Interviewer: The target is a thioredoxin-like fold domain-containing protein from Kaistella carnis, possibly one domain of it: MSCKIILKNAAISALIFGSSWCSACPEELLQISGLYSKWKEQGVEVVFVSLDTDAEVFKNFVERFPFVSISDYKKWESSAVKNYHIFETPTIFFAG

The starting nanobody, numbered sequentially along its chain, is: EVQLVESGGGLVQAGGSLRLSCVASGITGPSILLAWYRQPPGNERDWVATILFRSPRYADSVKGRFTVSRDNAKNTLYLQMNSLEPEDTATYYCWDADYNIWGQGTLVTVSS

Designer: Every structure and outcome here is a computed prediction, presumably reasonable but unmeasured.

Interviewer: What comes of serine in place of the binder's Arg57 and arginine in place of Trp95?

Designer: The pair underperforms the start in silico, with no reliable pose. Arg57 in CDR2 only grazes the target, whereas Trp95 in CDR3 rests against target Gln42 and Val44. Losing that ring may matter, but neither mutation is isolated.

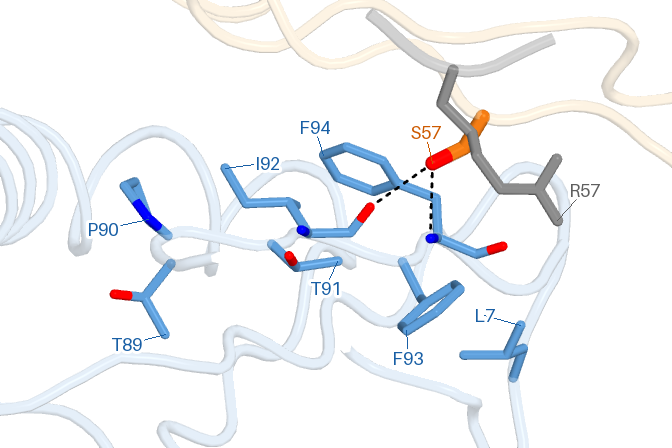
Serine in place of Arg57 near target Thr91 and Ile92, with the old side chain gray, the new orange and target residues blue. Throughout, dashed lines are the polar contacts of just the one model drawn; some don't hold up in repeat predictions, and the text doesn't count them.

Interviewer: And tyrosine in place of Phe53, with phenylalanine in place of Asn100?

Designer: Predicted binding is reduced, and placement is uncertain. Tyrosine adds a hydroxyl to a CDR2 ring lying against target Glu28, Gln31 and Ile32, while phenylalanine cannot reproduce Asn100's hydrogen bond from CDR3 to target Gln42.

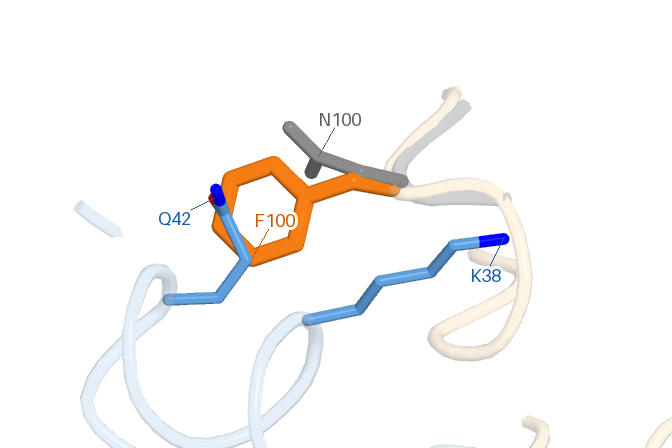
Phenylalanine in place of Asn100, near target Lys38 and Gln42.

Interviewer: What about glycine in place of Leu34, leucine in place of Phe53 and aspartate in place of Asn100?

Designer: This scores below the start, without a dependable pose. The same two contact points change, and glycine might loosen CDR1, although Leu34 has no steady target contact.

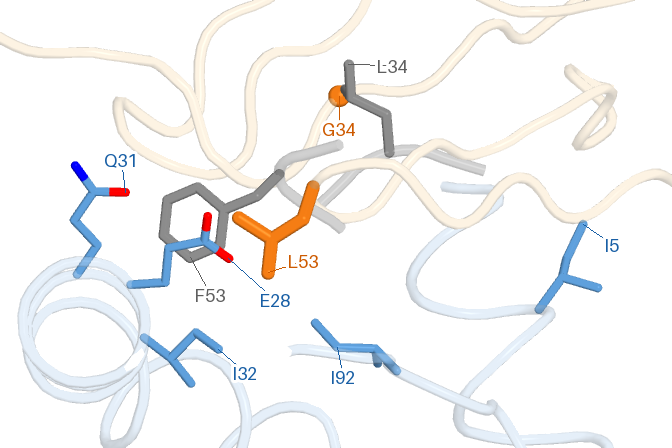
Leucine in place of Phe53 and glycine in place of Leu34, with target Glu28 and Ile32.

Interviewer: Within CDR2, glutamine in place of Thr50, glycine in place of Arg54 and aspartate in place of Ser55?

Designer: A weaker binder is expected. Glycine removes Arg54's salt bridge to target Glu28, while Thr50 and Ser55 have little contact to lose. With no trustworthy pose, the cause stays open.

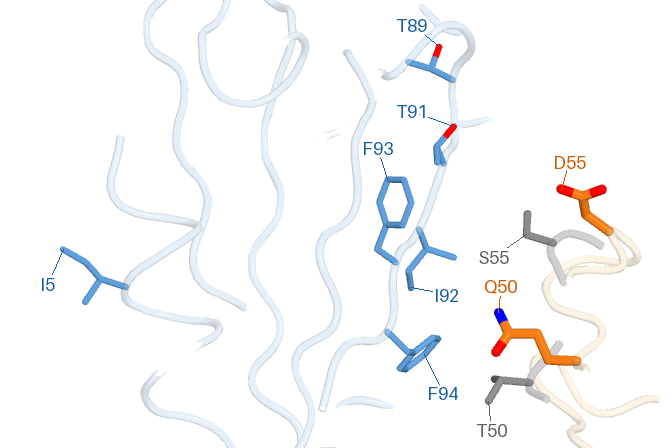
Glutamine in place of Thr50 and aspartate in place of Ser55, near target Ile5 and Ile92.

Interviewer: And aspartate in place of Ser55 alone?

Designer: It also underperforms in silico, leaving the pose unresolved. Serine brushes target Ile5, so a charge may be unwelcome beside that hydrophobic side chain.

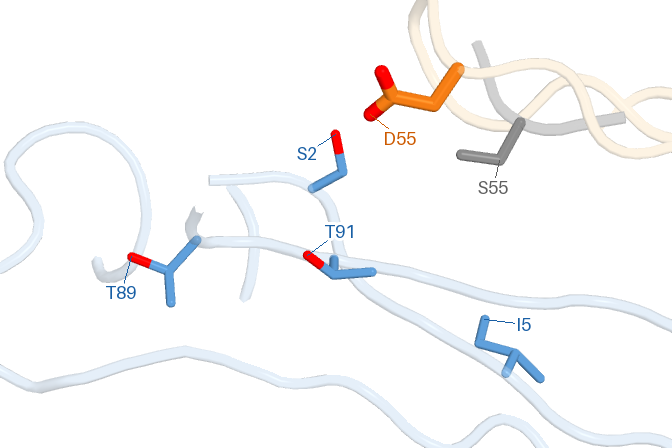
Aspartate in place of Ser55, near target Ile5.

Interviewer: In CDR1, how does valine in place of Ile32 fare?

Designer: It scores above the start and becomes the running best. One carbon smaller, it keeps the contacts with target Gln31, Leu35 and Trp39, while binder Arg54 loses its salt bridge. The contacts don't explain the gain.

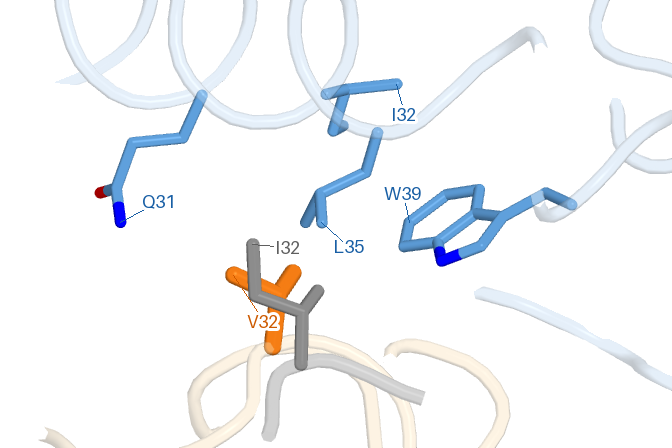
Valine in place of binder Ile32, near target Gln31, Leu35 and Trp39.

Interviewer: What does glutamate in place of Arg57 do?

Designer: Predicted binding is improved, and the mutation stays. Where arginine grazes target Ile5, glutamate lies against target Phe94. The binder shifts, bringing its framework Trp47 onto target Gly96, so the benefit may come from repositioning.

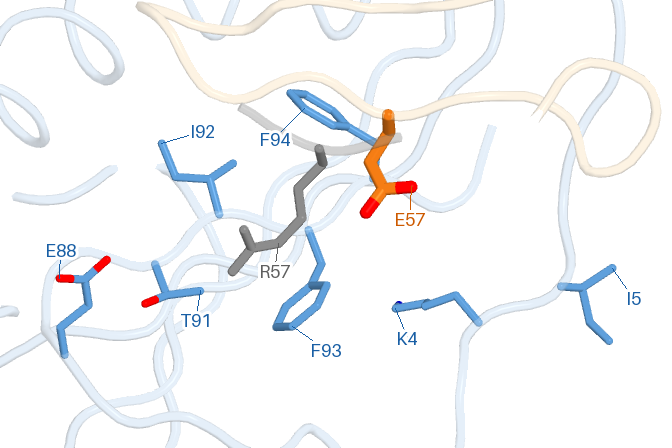
Glutamate in place of Arg57, near target Ile5 and Phe94.

Interviewer: Next, tyrosine in place of Ser55 and alanine in place of Asn100?

Designer: Together they outperform the running best in silico, and both carry forward. Serine's contact with target Ile92 gives way to tyrosine's with Lys4, Ile5 and Pro90, plus a hydrogen bond to the target's Cys3 backbone. Alanine forfeits a hydrogen bond but touches target Lys38 and Gln42. In the shifted pose, binder Trp95 and the Ala97 backbone hydrogen-bond to Gln42, and Arg54's salt bridge returns. Neither mutation can take sole credit.

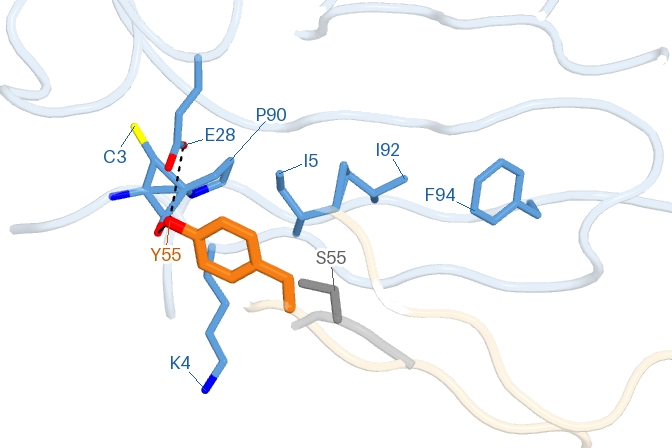
Tyrosine in place of Ser55, near target Cys3, Lys4, Ile5 and Pro90.

Interviewer: How about leucine in place of Phe53 and histidine in place of Pro56?

Designer: They score below the running best. Of the ring's three target partners, leucine keeps only Ile32, and histidine, like proline, merely skims the surface. That thinner packing may outweigh the contacts their neighbours gain.

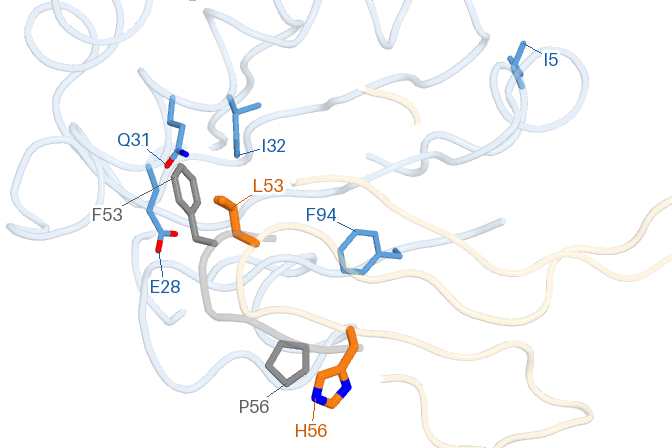
Leucine in place of Phe53 and histidine in place of Pro56, near target Ile32 and Phe94.

Interviewer: Isoleucine in place of Tyr55, with alanine in place of Asp96?

Designer: Predicted binding is sharply reduced, and no credible pose emerges. Asp96 in CDR3 hardly reaches target Gln42, so losing tyrosine's packing and hydrogen bond seems the likelier cause, though unproven.

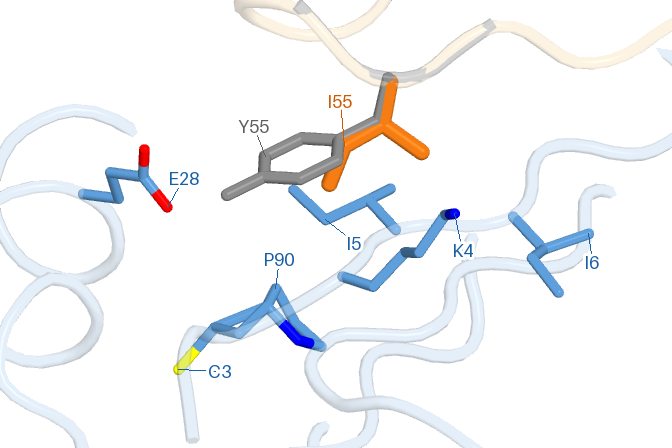
Isoleucine in place of Tyr55, near target Cys3 and Pro90.

Interviewer: What happens with asparagine in place of Tyr99?

Designer: It underperforms in silico. Neither residue at this CDR3 position steadily touches the target, but binder Val32 loses target Leu35 and Trp39. Other contacts form, and the effect is presumably indirect.

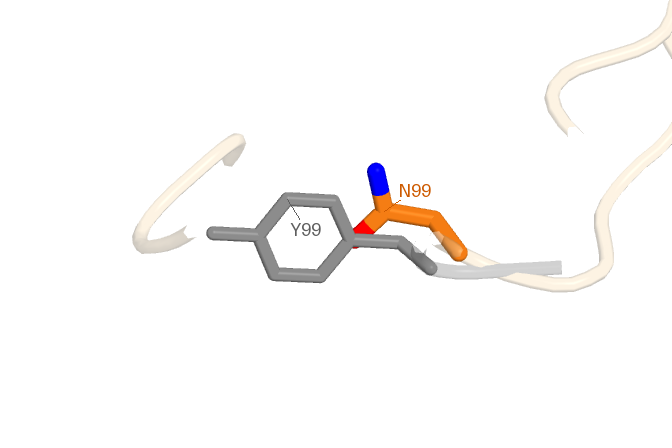
Asparagine in place of Tyr99, with no target residue close enough to draw.

Interviewer: And a round with only leucine in place of Phe53?

Designer: Predicted binding is essentially unchanged, so phenylalanine stays. Leucine keeps just target Glu28, but the pose shifts and binder Leu52 and Tyr55 reach target Ile32 and Glu28, respectively, perhaps compensating.

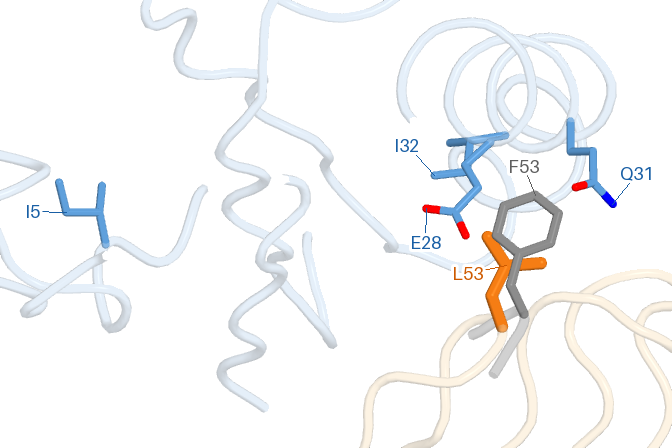
Leucine in place of Phe53, near target Glu28, Gln31 and Ile32.

Interviewer: What of methionine in place of Leu33, phenylalanine in place of Leu52 and leucine in place of Tyr55?

Designer: A much weaker binder is expected, with no reliable placement. The original leucines together cover target Trp39, Val44, Ile92 and Phe94. Reshaping that hydrophobic contact while removing tyrosine's hydrogen bond may be too disruptive.

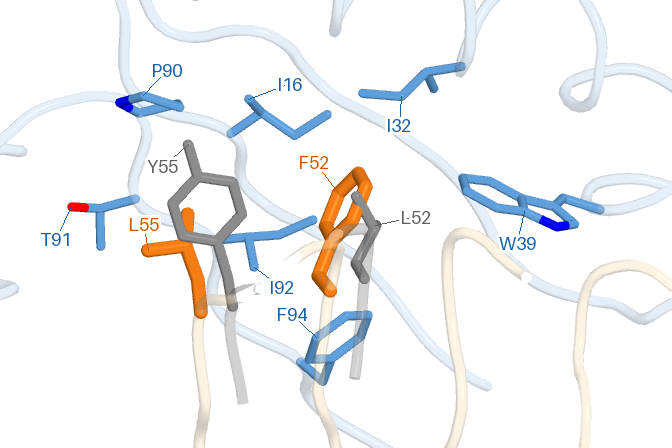
Phenylalanine in place of Leu52 and leucine in place of Tyr55, near target Trp39, Pro90 and Ile92.

Interviewer: Phenylalanine in place of Leu52, now with tryptophan in place of Phe53?

Designer: This scores below the running best. Phe52 adds target Ile32 and Phe94 to its partners, but Trp53 loses that Ile32. The bulkier rings may displace the binder, since Arg54's salt bridge and Val32's contacts with target Leu35 and Trp39 disappear.

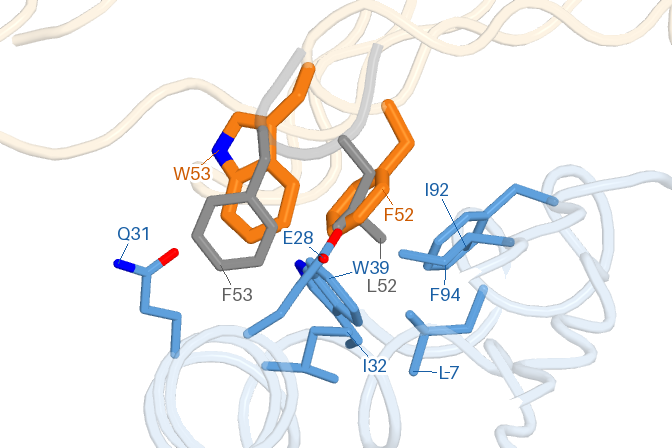
Phenylalanine in place of Leu52 and tryptophan in place of Phe53, near target Ile32 and Trp39.

Interviewer: Then histidine in place of Arg54, serine in place of Tyr55 and aspartate in place of Glu57?

Designer: The trio underperforms badly in silico, with its pose undetermined. Arginine's salt bridge and tyrosine's ring are gone. Glu57 by now touches target Leu7 and Lys8 and hydrogen-bonds to the Leu7 backbone, which the shorter aspartate might not reach.

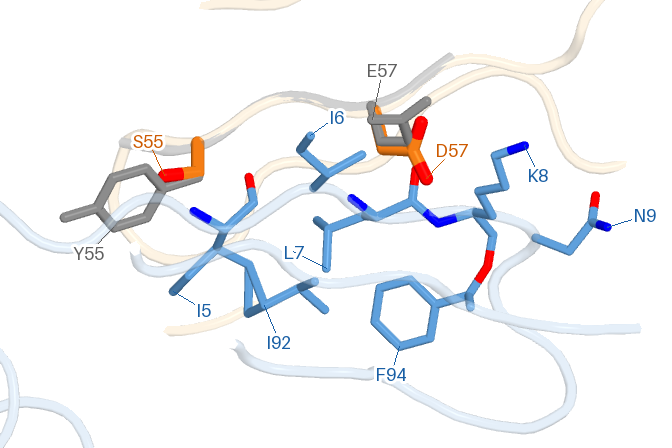
Serine in place of Tyr55 and aspartate in place of Glu57, near target Ile5, Leu7 and Lys8.

Interviewer: How do phenylalanine in place of Leu52 and histidine in place of Ala100 compare?

Designer: They score far below the running best and give no convincing pose. Leucine fits against target Trp39 and Ile92, alanine against target Lys38 and Gln42, and rings could crowd either site.

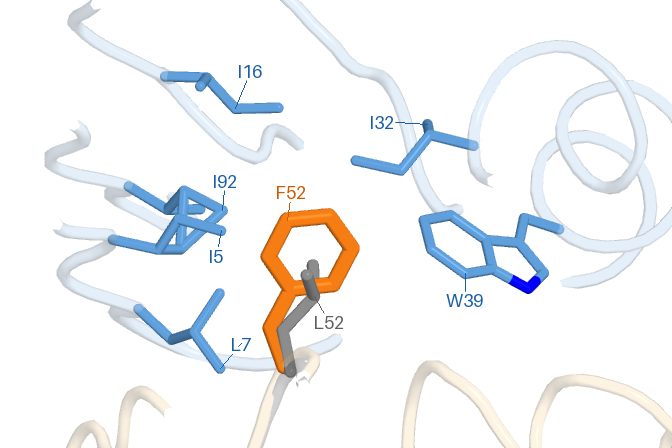
Phenylalanine in place of Leu52, near target Trp39 and Ile92.

Interviewer: What about arginine back in place of Glu57?

Designer: Predicted binding is reduced. Contacts with target Leu7 and Lys8 give way to Phe93 and Phe94, including a hydrogen bond to the latter's backbone, while binder Val32 loses target Leu35. Glutamate is again favored, though the contacts don't clearly say why.

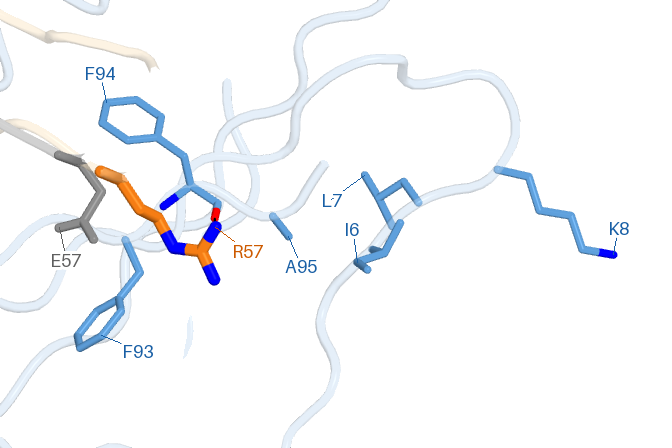
Arginine in place of Glu57, near target Leu7, Phe93 and Phe94.

Interviewer: And tryptophan in place of Ala100?

Designer: It is expected to be a far weaker binder, and it cannot be placed reliably. The space beside target Lys38 and Gln42 probably suits a methyl group much better than a double ring.

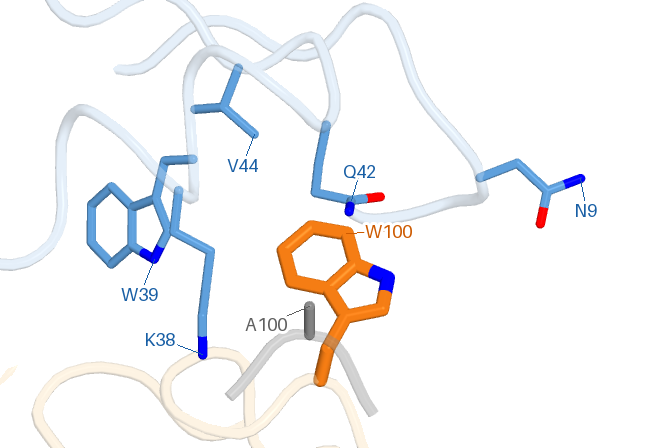
Tryptophan in place of Ala100, near target Lys38 and Gln42.

Interviewer: What follows from leucine in place of Gly29, alanine in place of Thr50 and histidine in place of Pro56?

Designer: The combination outperforms the running best in silico and is kept. Position 29 in CDR1 still has no steady contact, alanine retains target Phe94 but loses Leu7, and histidine only grazes Phe94. A shift in pose may explain the gain: binder Trp47 reaches target Ala95, Phe53 reaches target Ile92, and Tyr55 hydrogen-bonds to the target's Pro90 backbone. No single mutation can be credited.

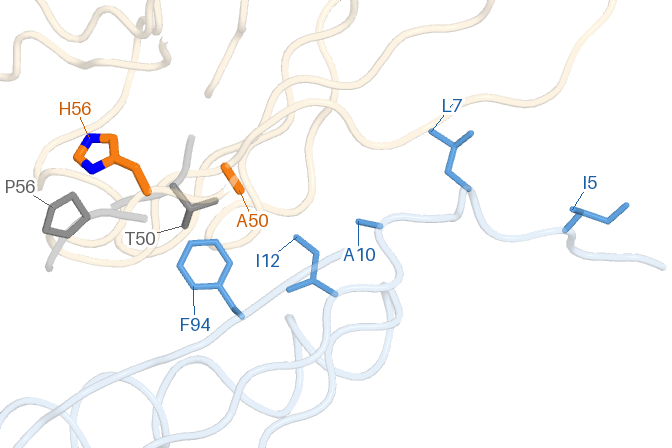
Alanine in place of Thr50 and histidine in place of Pro56, near target Leu7 and Phe94.

Interviewer: Which design is best overall?

Designer: That one, carrying Leu29, Val32, Ala50, Tyr55, His56, Glu57 and Ala100. It scores far above the start, with a confidently predicted interface: EVQLVESGGGLVQAGGSLRLSCVASGITLPSVLLAWYRQPPGNERDWVAAILFRYHEYADSVKGRFTVSRDNAKNTLYLQMNSLEPEDTATYYCWDADYAIWGQGTLVTVSS

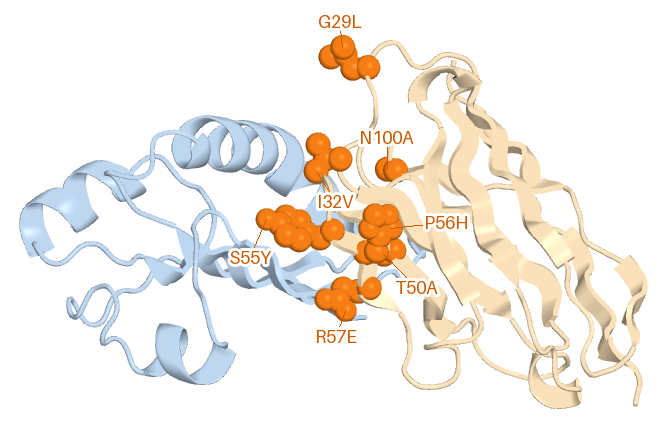
The final complex, with the target pale blue, the binder pale orange and side chains differing from the start as orange spheres.

Interviewer: So what does this target want from a binder?

Designer: The predictions favor moderately sized hydrophobic side chains at binder positions 32, 33 and 52, covering target Leu35, Trp39, Val44, Ile92 and Phe94. In CDR2 they favor tyrosine at 55 for packing and a backbone hydrogen bond, and glutamate over arginine at 57. Arg54 pairs with target Glu28 beside binder Phe53, where leucine alone is tolerated.

In CDR3, Trp95 and the Ala97 backbone hydrogen-bond to target Gln42, Asp98 does so to target Trp39, and a small residue suits position 100. Framework Tyr37 and Trp47 add aromatic packing.

The predictions discourage bulk at 100, aspartate at 55 and asparagine at 99. Phenylalanine at 52 and replacing Tyr55 also look unfavorable, though those appear only alongside other mutations.